Nanobody substitutions against a bacterial TPM domain-containing protein

The target is a bacterial TPM domain-containing protein: MKLFLFFFSLGLLPFPLQAGENPRVRNLRDLPAFRVLVEHLTPDARQAGISEEAIESQVRANFRKFLPHISLEEREGPSIYIRIVLHKRKAEDLYYGMIGLSIDRPVMVLSSKGDFPTLSQVWERTAVFSGRDPLLGVFEILARLLNQLIEDLKAANPPPR

The starting nanobody, numbered sequentially along its chain: QVQLQESGGGLEQPGGSLRLSCATSGVGSNIFVIGWYRQAPGKQRELVATFIGVTEKYYADFVEGRFTISRDNAKNTVYLQMNGLRPEDTAVYYCHAIIRDPRHRPAEDYWGQGTQVTVSS

Backbone model:
């Protein structure tokens, strides 16, 4: 790193590579705590063996492992929101639907007619599921989406040097 | 049902003080924003002060350090301490909240009925 600074007179200054350069990742700066919110499951999802408690436990386990300094015990403020919508096609014993993961953040909107507070979905990912084993498949997808969120949270909040 | 109830308004002299209270009920634990707006006769409603999330606070420029927003979560109450009152602070003051219910409802704005603050000239 210091070696590259000694080449100023040669005009060979590299552009800095910075985490959070993408505005979508930058939306996740300074979020030390979340409330975990699981949307109430559809009957077909419950019959498949999926529960809100199991979803919440997966979220907590992933954060405890990779981002242990982020609190998930808040009752207010920004939220991690999980939505699972499944339908069973009874004739074929096949499930299909979607898994959504999002962050809702209260923000101030700057306006020439007066600034105002609002709630913004500052991060989101959705995946489609189709298969005969929704319990395994949904939790595999949820783990993938959580990994993407954790990577973006780390990128938005790099450790100090 | 969500209810926001303001109290503490009244008549004051310039330079005086009032403390407004907003008691909340029926909200559960899903409040994202809670704070105060005001509306003078013939004017548009304007933001005074608000919490944005757990600890972050915002004050409109006209507050000029005279008002302080605070909360007591044990009482489910948000306060606006108003000091150095001026005649132009005369308005109806409204409690405002943004709340999302995880039972598949979108986030919605909630408003109290308002409390009158009058500062005599």
């Amino acid at each position: 790193m210091k070696l590259f600074l000694f080449f100023f007179s040669l005009g060979l200054l590299p552009f800095p590579l910075q985490a959070g350069e993408n505005p979508r990742v930058r939306n996740l700066r300074d979020l030390p705590a979340f409330r975990v919110l699981v949307e109430h499951l559809t009957p077909d999802a419950r019959q498949a063996g999926i529960s809100e408690e199991a979803i919440e436990s997966q979220v907590r386990a992933n954060f405890r492992k990779f981002l242990p300094h982020i609190s998930l015990e808040e009752r207010e403020g920004p939220s991690i929101y999980i939505r699972i919508v499944l339908h069973k096609r009874k004739a074929e014993d096949l499930y299909y639907g979607m898994i959504g993961l999002s962050i809702d953040r209260p923000v101030m909107v700057l306006s020439s007619k007066g600034d105002f507070p609002t709630l913004s979905q500052v991060w989101e990912r959705t995946a489609v599921f189709s298969g005969r084993d929704p319990l395994l498949g949904v939790f595999e997808i949820l783990a993938r989406l959580l990994n993407q969120l954790i990577e973006d949270l780390k990128a938005a909040n790099p450790p100090p040097r | 049902q969500v209810q926001l109830q303001e109290s503490g308004g009244g008549l004051e002299q310039p330079g005086g003080s009032l403390r407004l209270s907003c008691a909340t009920s029926g909200v559960g634990s899903n409040i994202f924003v809670i704070g105060w707006y005001r509306q003078a006769p013939g004017k548009q409603r304007e933001l005074v002060a608000t919490f944005i999330g757990v600890t972050e606070k915002y004050y409109a420029d006209f507050v000029e350090g005279r008002f302080t927003i605070s909360r007591d979560n044990a009482k489910n109450t948000v306060y606006l301490q108003m000091n150095g009152l001026r005649p132009e602070d005369t308005a109806v003051y409204y409690c405002h909240a943004i709340i999302r219910d995880p039972r598949h409802r979108p986030a919605e704005d909630y408003w109290g009925q308002g409390t009158q603050v009058t500062v005599s000239s």

All structures and changes in binding described here are computed predictions, unconfirmed by experiment.

The first variant is N30→E, in the binder's CDR1, where asparagine rests against target R35 and L37. The modelled interface is essentially unchanged. Glutamate keeps both contacts and forms a salt bridge with R35, but the ion pair may only repay the cost of shedding water. N30 stays.

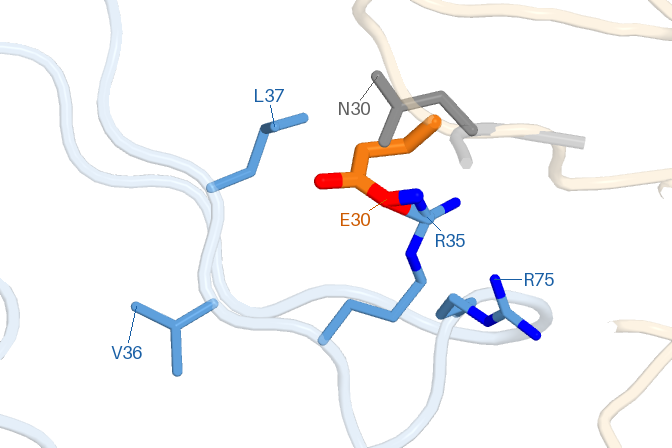
N30→E near target R35 and L37, with the old side chain gray, the new one orange and target residues blue. Only one of the repeated predictions is pictured each time, with dashes for its possible hydrogen bonds; the text counts only contacts that most of the models share.

Next comes I52→L + R103→G. In CDR2, I52 lies against target P106 and M108, while R103 in CDR3 touches target H40. The modelled interface improves, and this becomes the best design so far. Leucine also reaches target V107 and P117, and glycine only grazes H40. Fuller coverage of the nonpolar patch is a plausible reason, though neither substitution is tested alone.

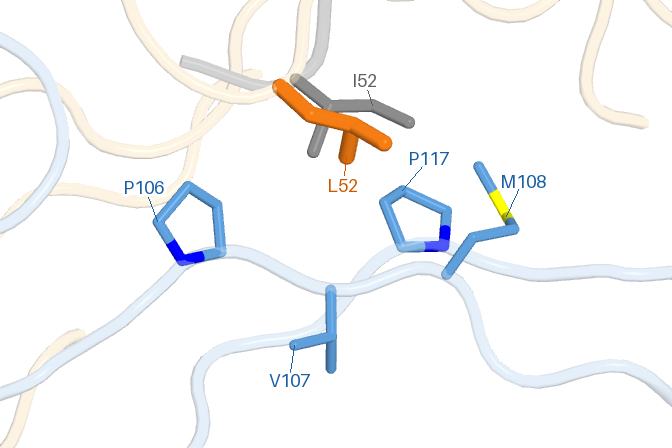
I52→L with target P106, V107, M108 and P117.

L52→Y + Y58→L alters that new leucine and a tyrosine that contacts target M108 and hydrogen-bonds to target D115. This variant is expected to be a weaker binder. Y52 misses P117, and L58 keeps its neighbors but cannot form the hydrogen bond. Poorer fit at either position could be responsible, and neither substitution is kept.

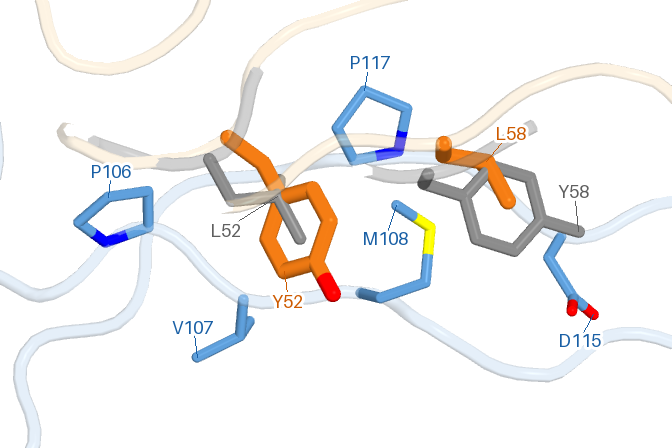
L52→Y + Y58→L with target P106, M108, D115 and P117.

N30→H replaces an asparagine that now touches target R35, L37 and E76 and hydrogen-bonds to the G77 backbone. The modelled interface holds level. Histidine preserves these contacts and adds a hydrogen bond to the target R75 backbone, which apparently brings no net benefit.

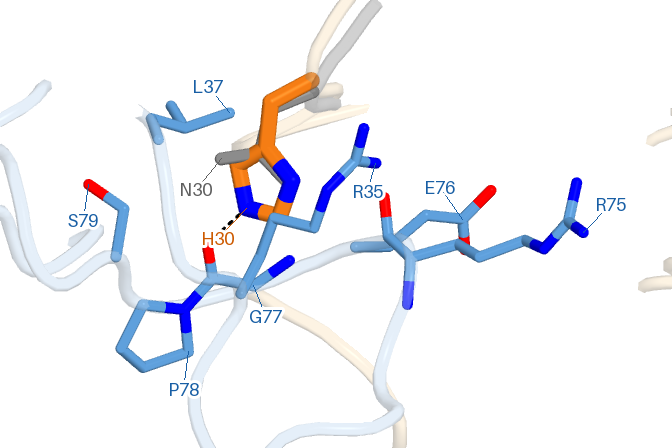
N30→H with target R35, L37, R75, E76 and G77.

H104→Q changes a CDR3 residue with no consistent target contact. Predicted binding stays about the same. Glutamine merely brushes target Y81, so little is gained or lost, and histidine remains.

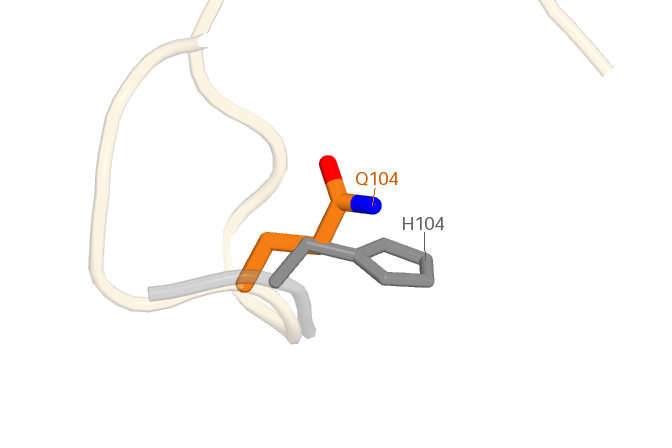
H104→Q, with no target residue close enough to be drawn.

In F32→Y + I98→P, the CDR1 phenylalanine sits among target G77, P78, S79, D104, P106 and L119, and the CDR3 isoleucine meets target T118. The modelled interface deteriorates sharply. The binder shifts position, Y32 retains only G77 and P78, and P98 scarcely reaches the target. Proline restricts the backbone and could distort CDR3, but this pair alone cannot assign the blame.

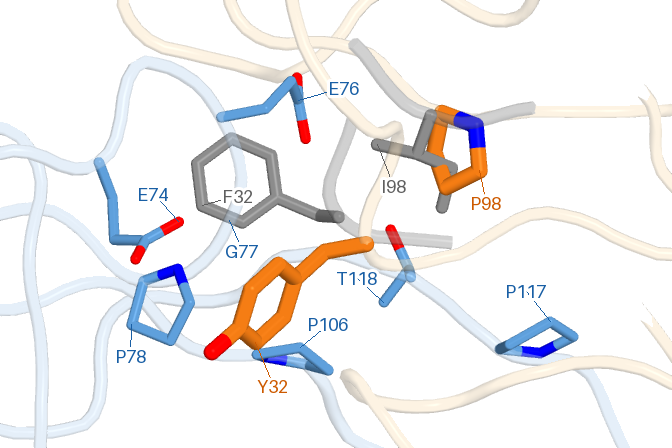
F32→Y + I98→P near target G77, P78, P117 and T118, with the old binder laid onto the new pose.

N30→L puts a nonpolar side chain in place of the asparagine beside target R35, L37, E76 and G77. The variant is expected to bind about as well as the best design so far. Leucine makes only glancing contacts and loses the G77 hydrogen bond, suggesting that this side chain contributes little.

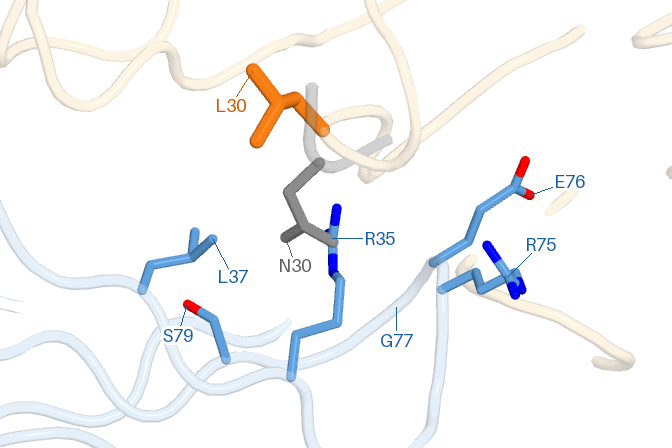
N30→L with target R35, L37, E76 and G77.

Y58→F + R100→M removes the hydroxyl that bonds to target D115 and a CDR3 arginine that touches target Y81 and pairs with target D104. There is no appreciable change in the modelled interface. F58 still contacts M108 and D115, M100 still meets Y81, and the binder's R105 takes over the salt bridge. The hydroxyl seems dispensable, although neither substitution is adopted.

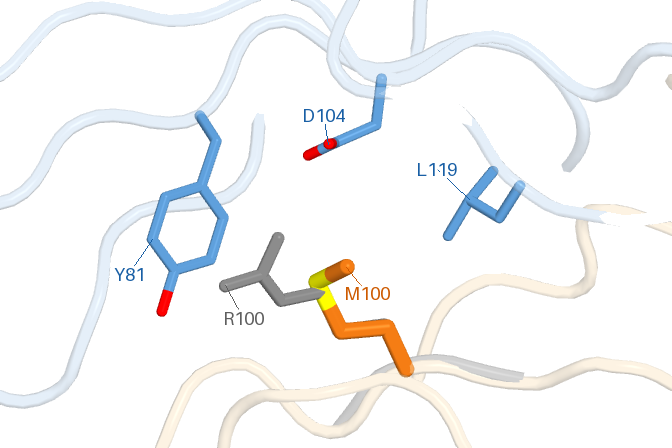
R100→M with target Y81, D104 and L119.

V54→K swaps a CDR2 valine lying against target E74 and E76. Predicted binding hardly moves. Lysine trades those contacts for a salt bridge with E74, an exchange that may be even because water competes for both charges.

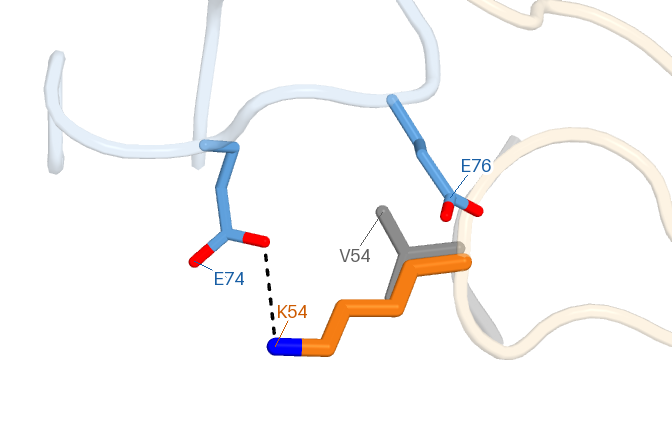
V54→K with target E74 and E76.

F32→E places a carboxylate where the ring meets target G77 through S79, D104, P106 and L119. A weaker binder is expected. Glutamate pairs with target R35, hydrogen-bonds to S79 and still touches L119, but gives up the rest. These polar bonds probably cannot replace a broad aromatic surface, and acidic D104 may repel the new charge.

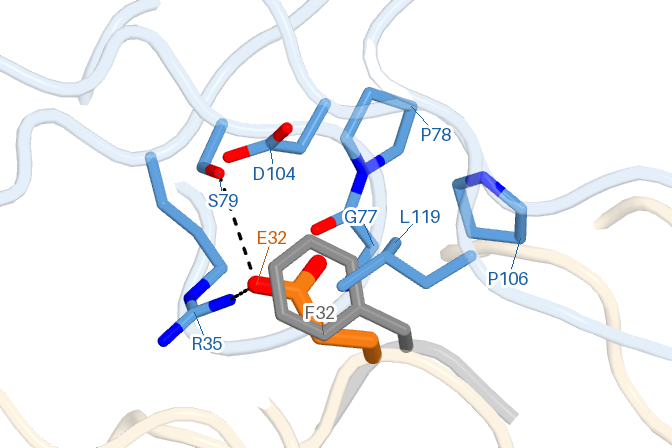
F32→E with target R35, S79, D104, P106 and L119.

R100→H again replaces the arginine that contacts target Y81 and D104. The modelled interface neither improves nor deteriorates. Histidine lies against target L37 and Y81 without the salt bridge, so that charge pair appears optional.

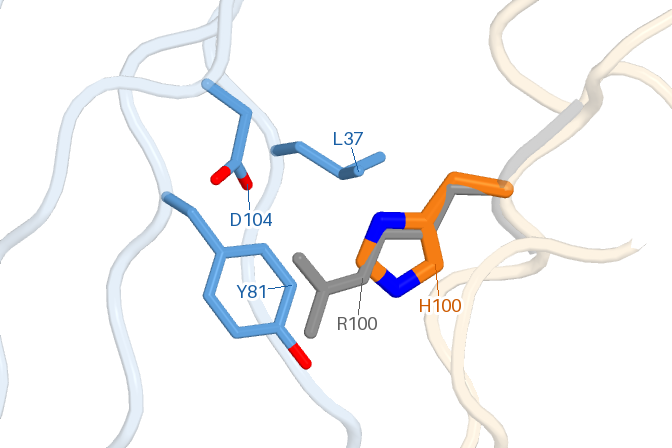
R100→H with target L37, Y81 and D104.

I31→W + I98→F enlarges the CDR1 residue beside target E76, whose backbone bonds to that of G77, and the CDR3 residue on target T118. The variant is expected to be a much weaker binder. W31 adds a hydrogen bond to E76 and F98 reaches target L119, yet binder N30 loses L37 and G77, and binder F32 loses D104. Either bulky ring might be displacing CDR1.

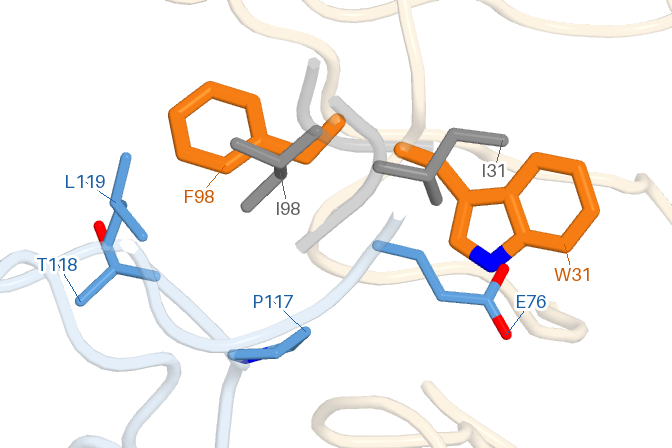
I31→W + I98→F with target E76, T118 and L119.

I98→T changes only the isoleucine against target T118. The modelled interface deteriorates severely. Threonine contacts L119 instead, and binder N30 comes away from target R35, L37 and E76. Isoleucine's size and nonpolar shape may help seat the neighboring loops, which would also fit the paired variants carrying proline or phenylalanine here.

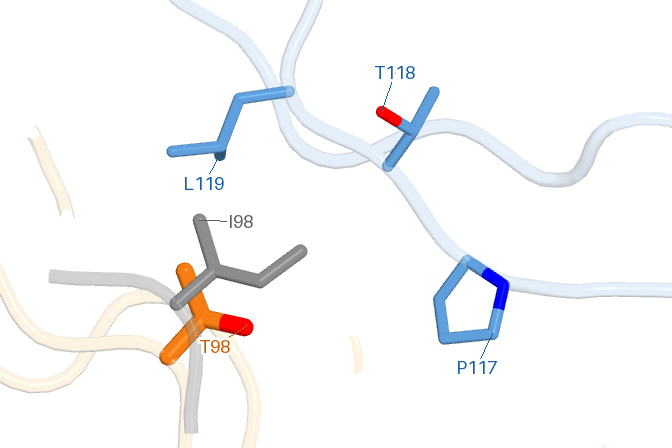
I98→T with target P117, T118 and L119.

I31→V + V54→I shortens one side chain beside target E76 and lengthens another against E74 and E76. Expected binding is much the same. All their contacts persist, including the bond between residue 31 and the target G77 backbone, which needs no particular side chain. The best design so far stands.

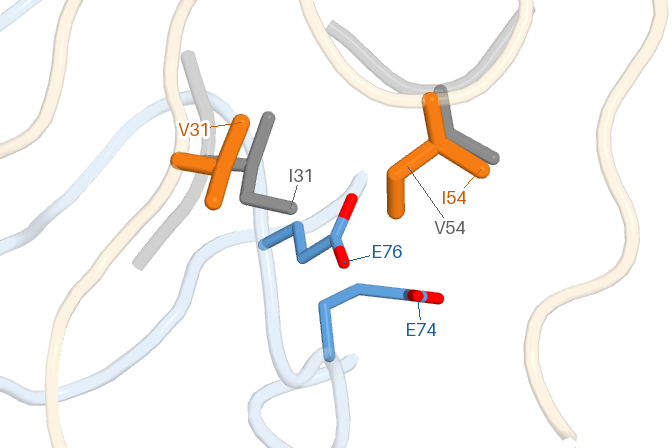
I31→V + V54→I with target E74 and E76.

G53→I adds a side chain to a CDR2 glycine that lightly touches target G77, P78 and P106. The modelled interface deteriorates. Isoleucine reaches target P78 and R105, but binder L52 loses P117 and binder N30 loses E76 and G77. The added bulk probably pushes more useful contacts apart.

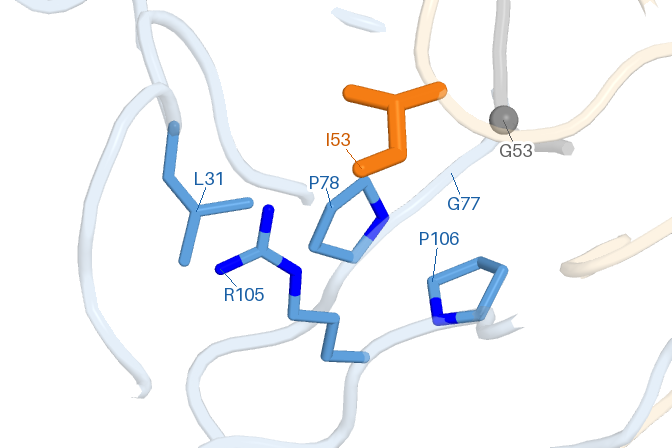
G53→I with target G77, P78, R105 and P106.

T50→I + R105→W changes a CDR2 threonine against target P117 and a CDR3 arginine with no stable target contact. A far weaker binder is expected. I50 still meets P117 and W105 only skims target D104, while CDR1 rearranges its contacts. The local interactions do not explain so large a loss or show which substitution causes it.

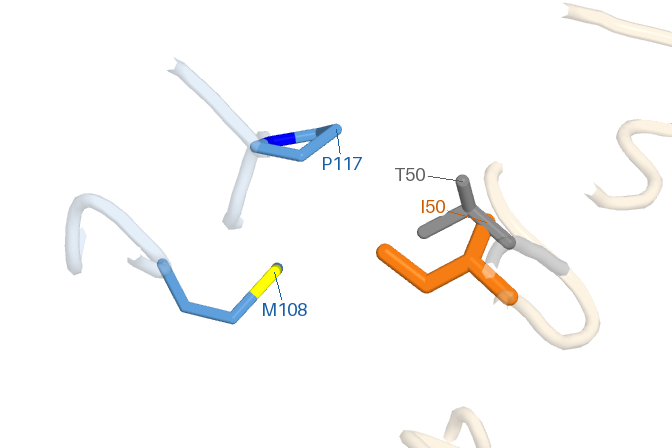
T50→I near target M108 and P117.

F32→Y, now alone, adds a hydroxyl to the ring nestled among target G77, P78, S79, D104, P106 and L119. The variant is expected to be a stronger binder and becomes the best design so far. Tyrosine keeps all but P78 and hydrogen-bonds to S79, while binder S29 gains a backbone bond to target R35 and binder P102 reaches target H40. It probably benefits from adding a polar bond without sacrificing the ring. The earlier loss with F32→Y + I98→P therefore points toward the proline.

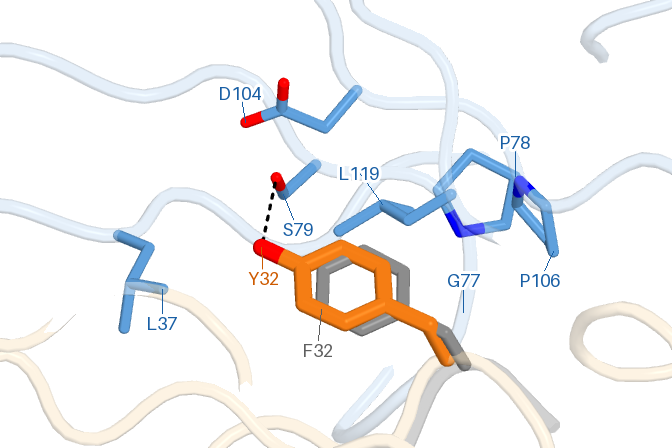
F32→Y with target G77, S79, D104, P106 and L119.

H104→Q is tried on this design, where the histidine now lies against target E39 and H40 and hydrogen-bonds to both. The modelled interface is about equally good. Glutamine makes no lasting contact, which suggests that the histidine's bonds add little. The substitution is not kept.

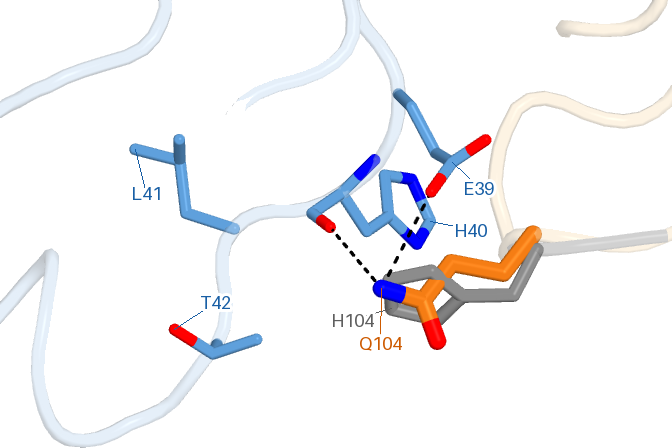
H104→Q with target E39, H40 and L41.

The best design overall carries F32→Y + I52→L + R103→G and is expected to be a much stronger binder than the start: QVQLQESGGGLEQPGGSLRLSCATSGVGSNIYVIGWYRQAPGKQRELVATFLGVTEKYYADFVEGRFTISRDNAKNTVYLQMNGLRPEDTAVYYCHAIIRDPGHRPAEDYWGQGTQVTVSS

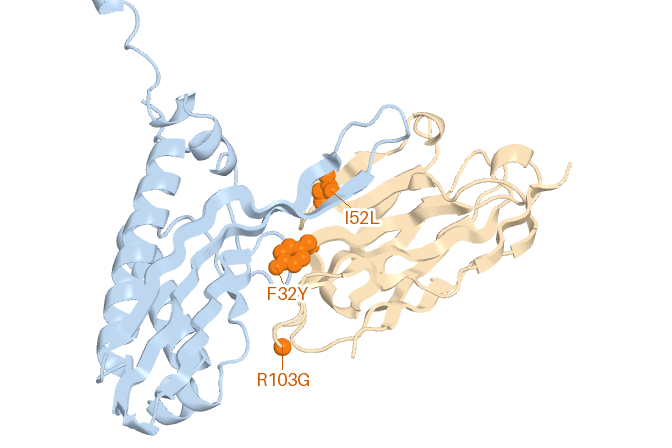
The final complex, with the target pale blue, the binder pale orange and the side chains that differ from the start as orange spheres.

For this target, the predictions favor an aromatic ring at binder position 32, preferably tyrosine, covering target P106 and L119 and bonding to S79. They favor isoleucine at 98 against target T118 and glycine at 53, where room seems scarce. Leucine at 52 suits the nonpolar patch of target P106, V107, M108 and P117, though its gain is shared with glycine at 103. An aromatic residue at 58 and threonine at 50 are prudent to keep, on evidence from paired substitutions only.

Binder positions 30, 54, 100 and 104 tolerate the replacements tried, and new salt bridges from 30 and 54 bring no predicted gain. The predictions argue against a carboxylate at 32, bulk at 53 and replacing I98, and they urge caution with large rings at 31, 52 and 105.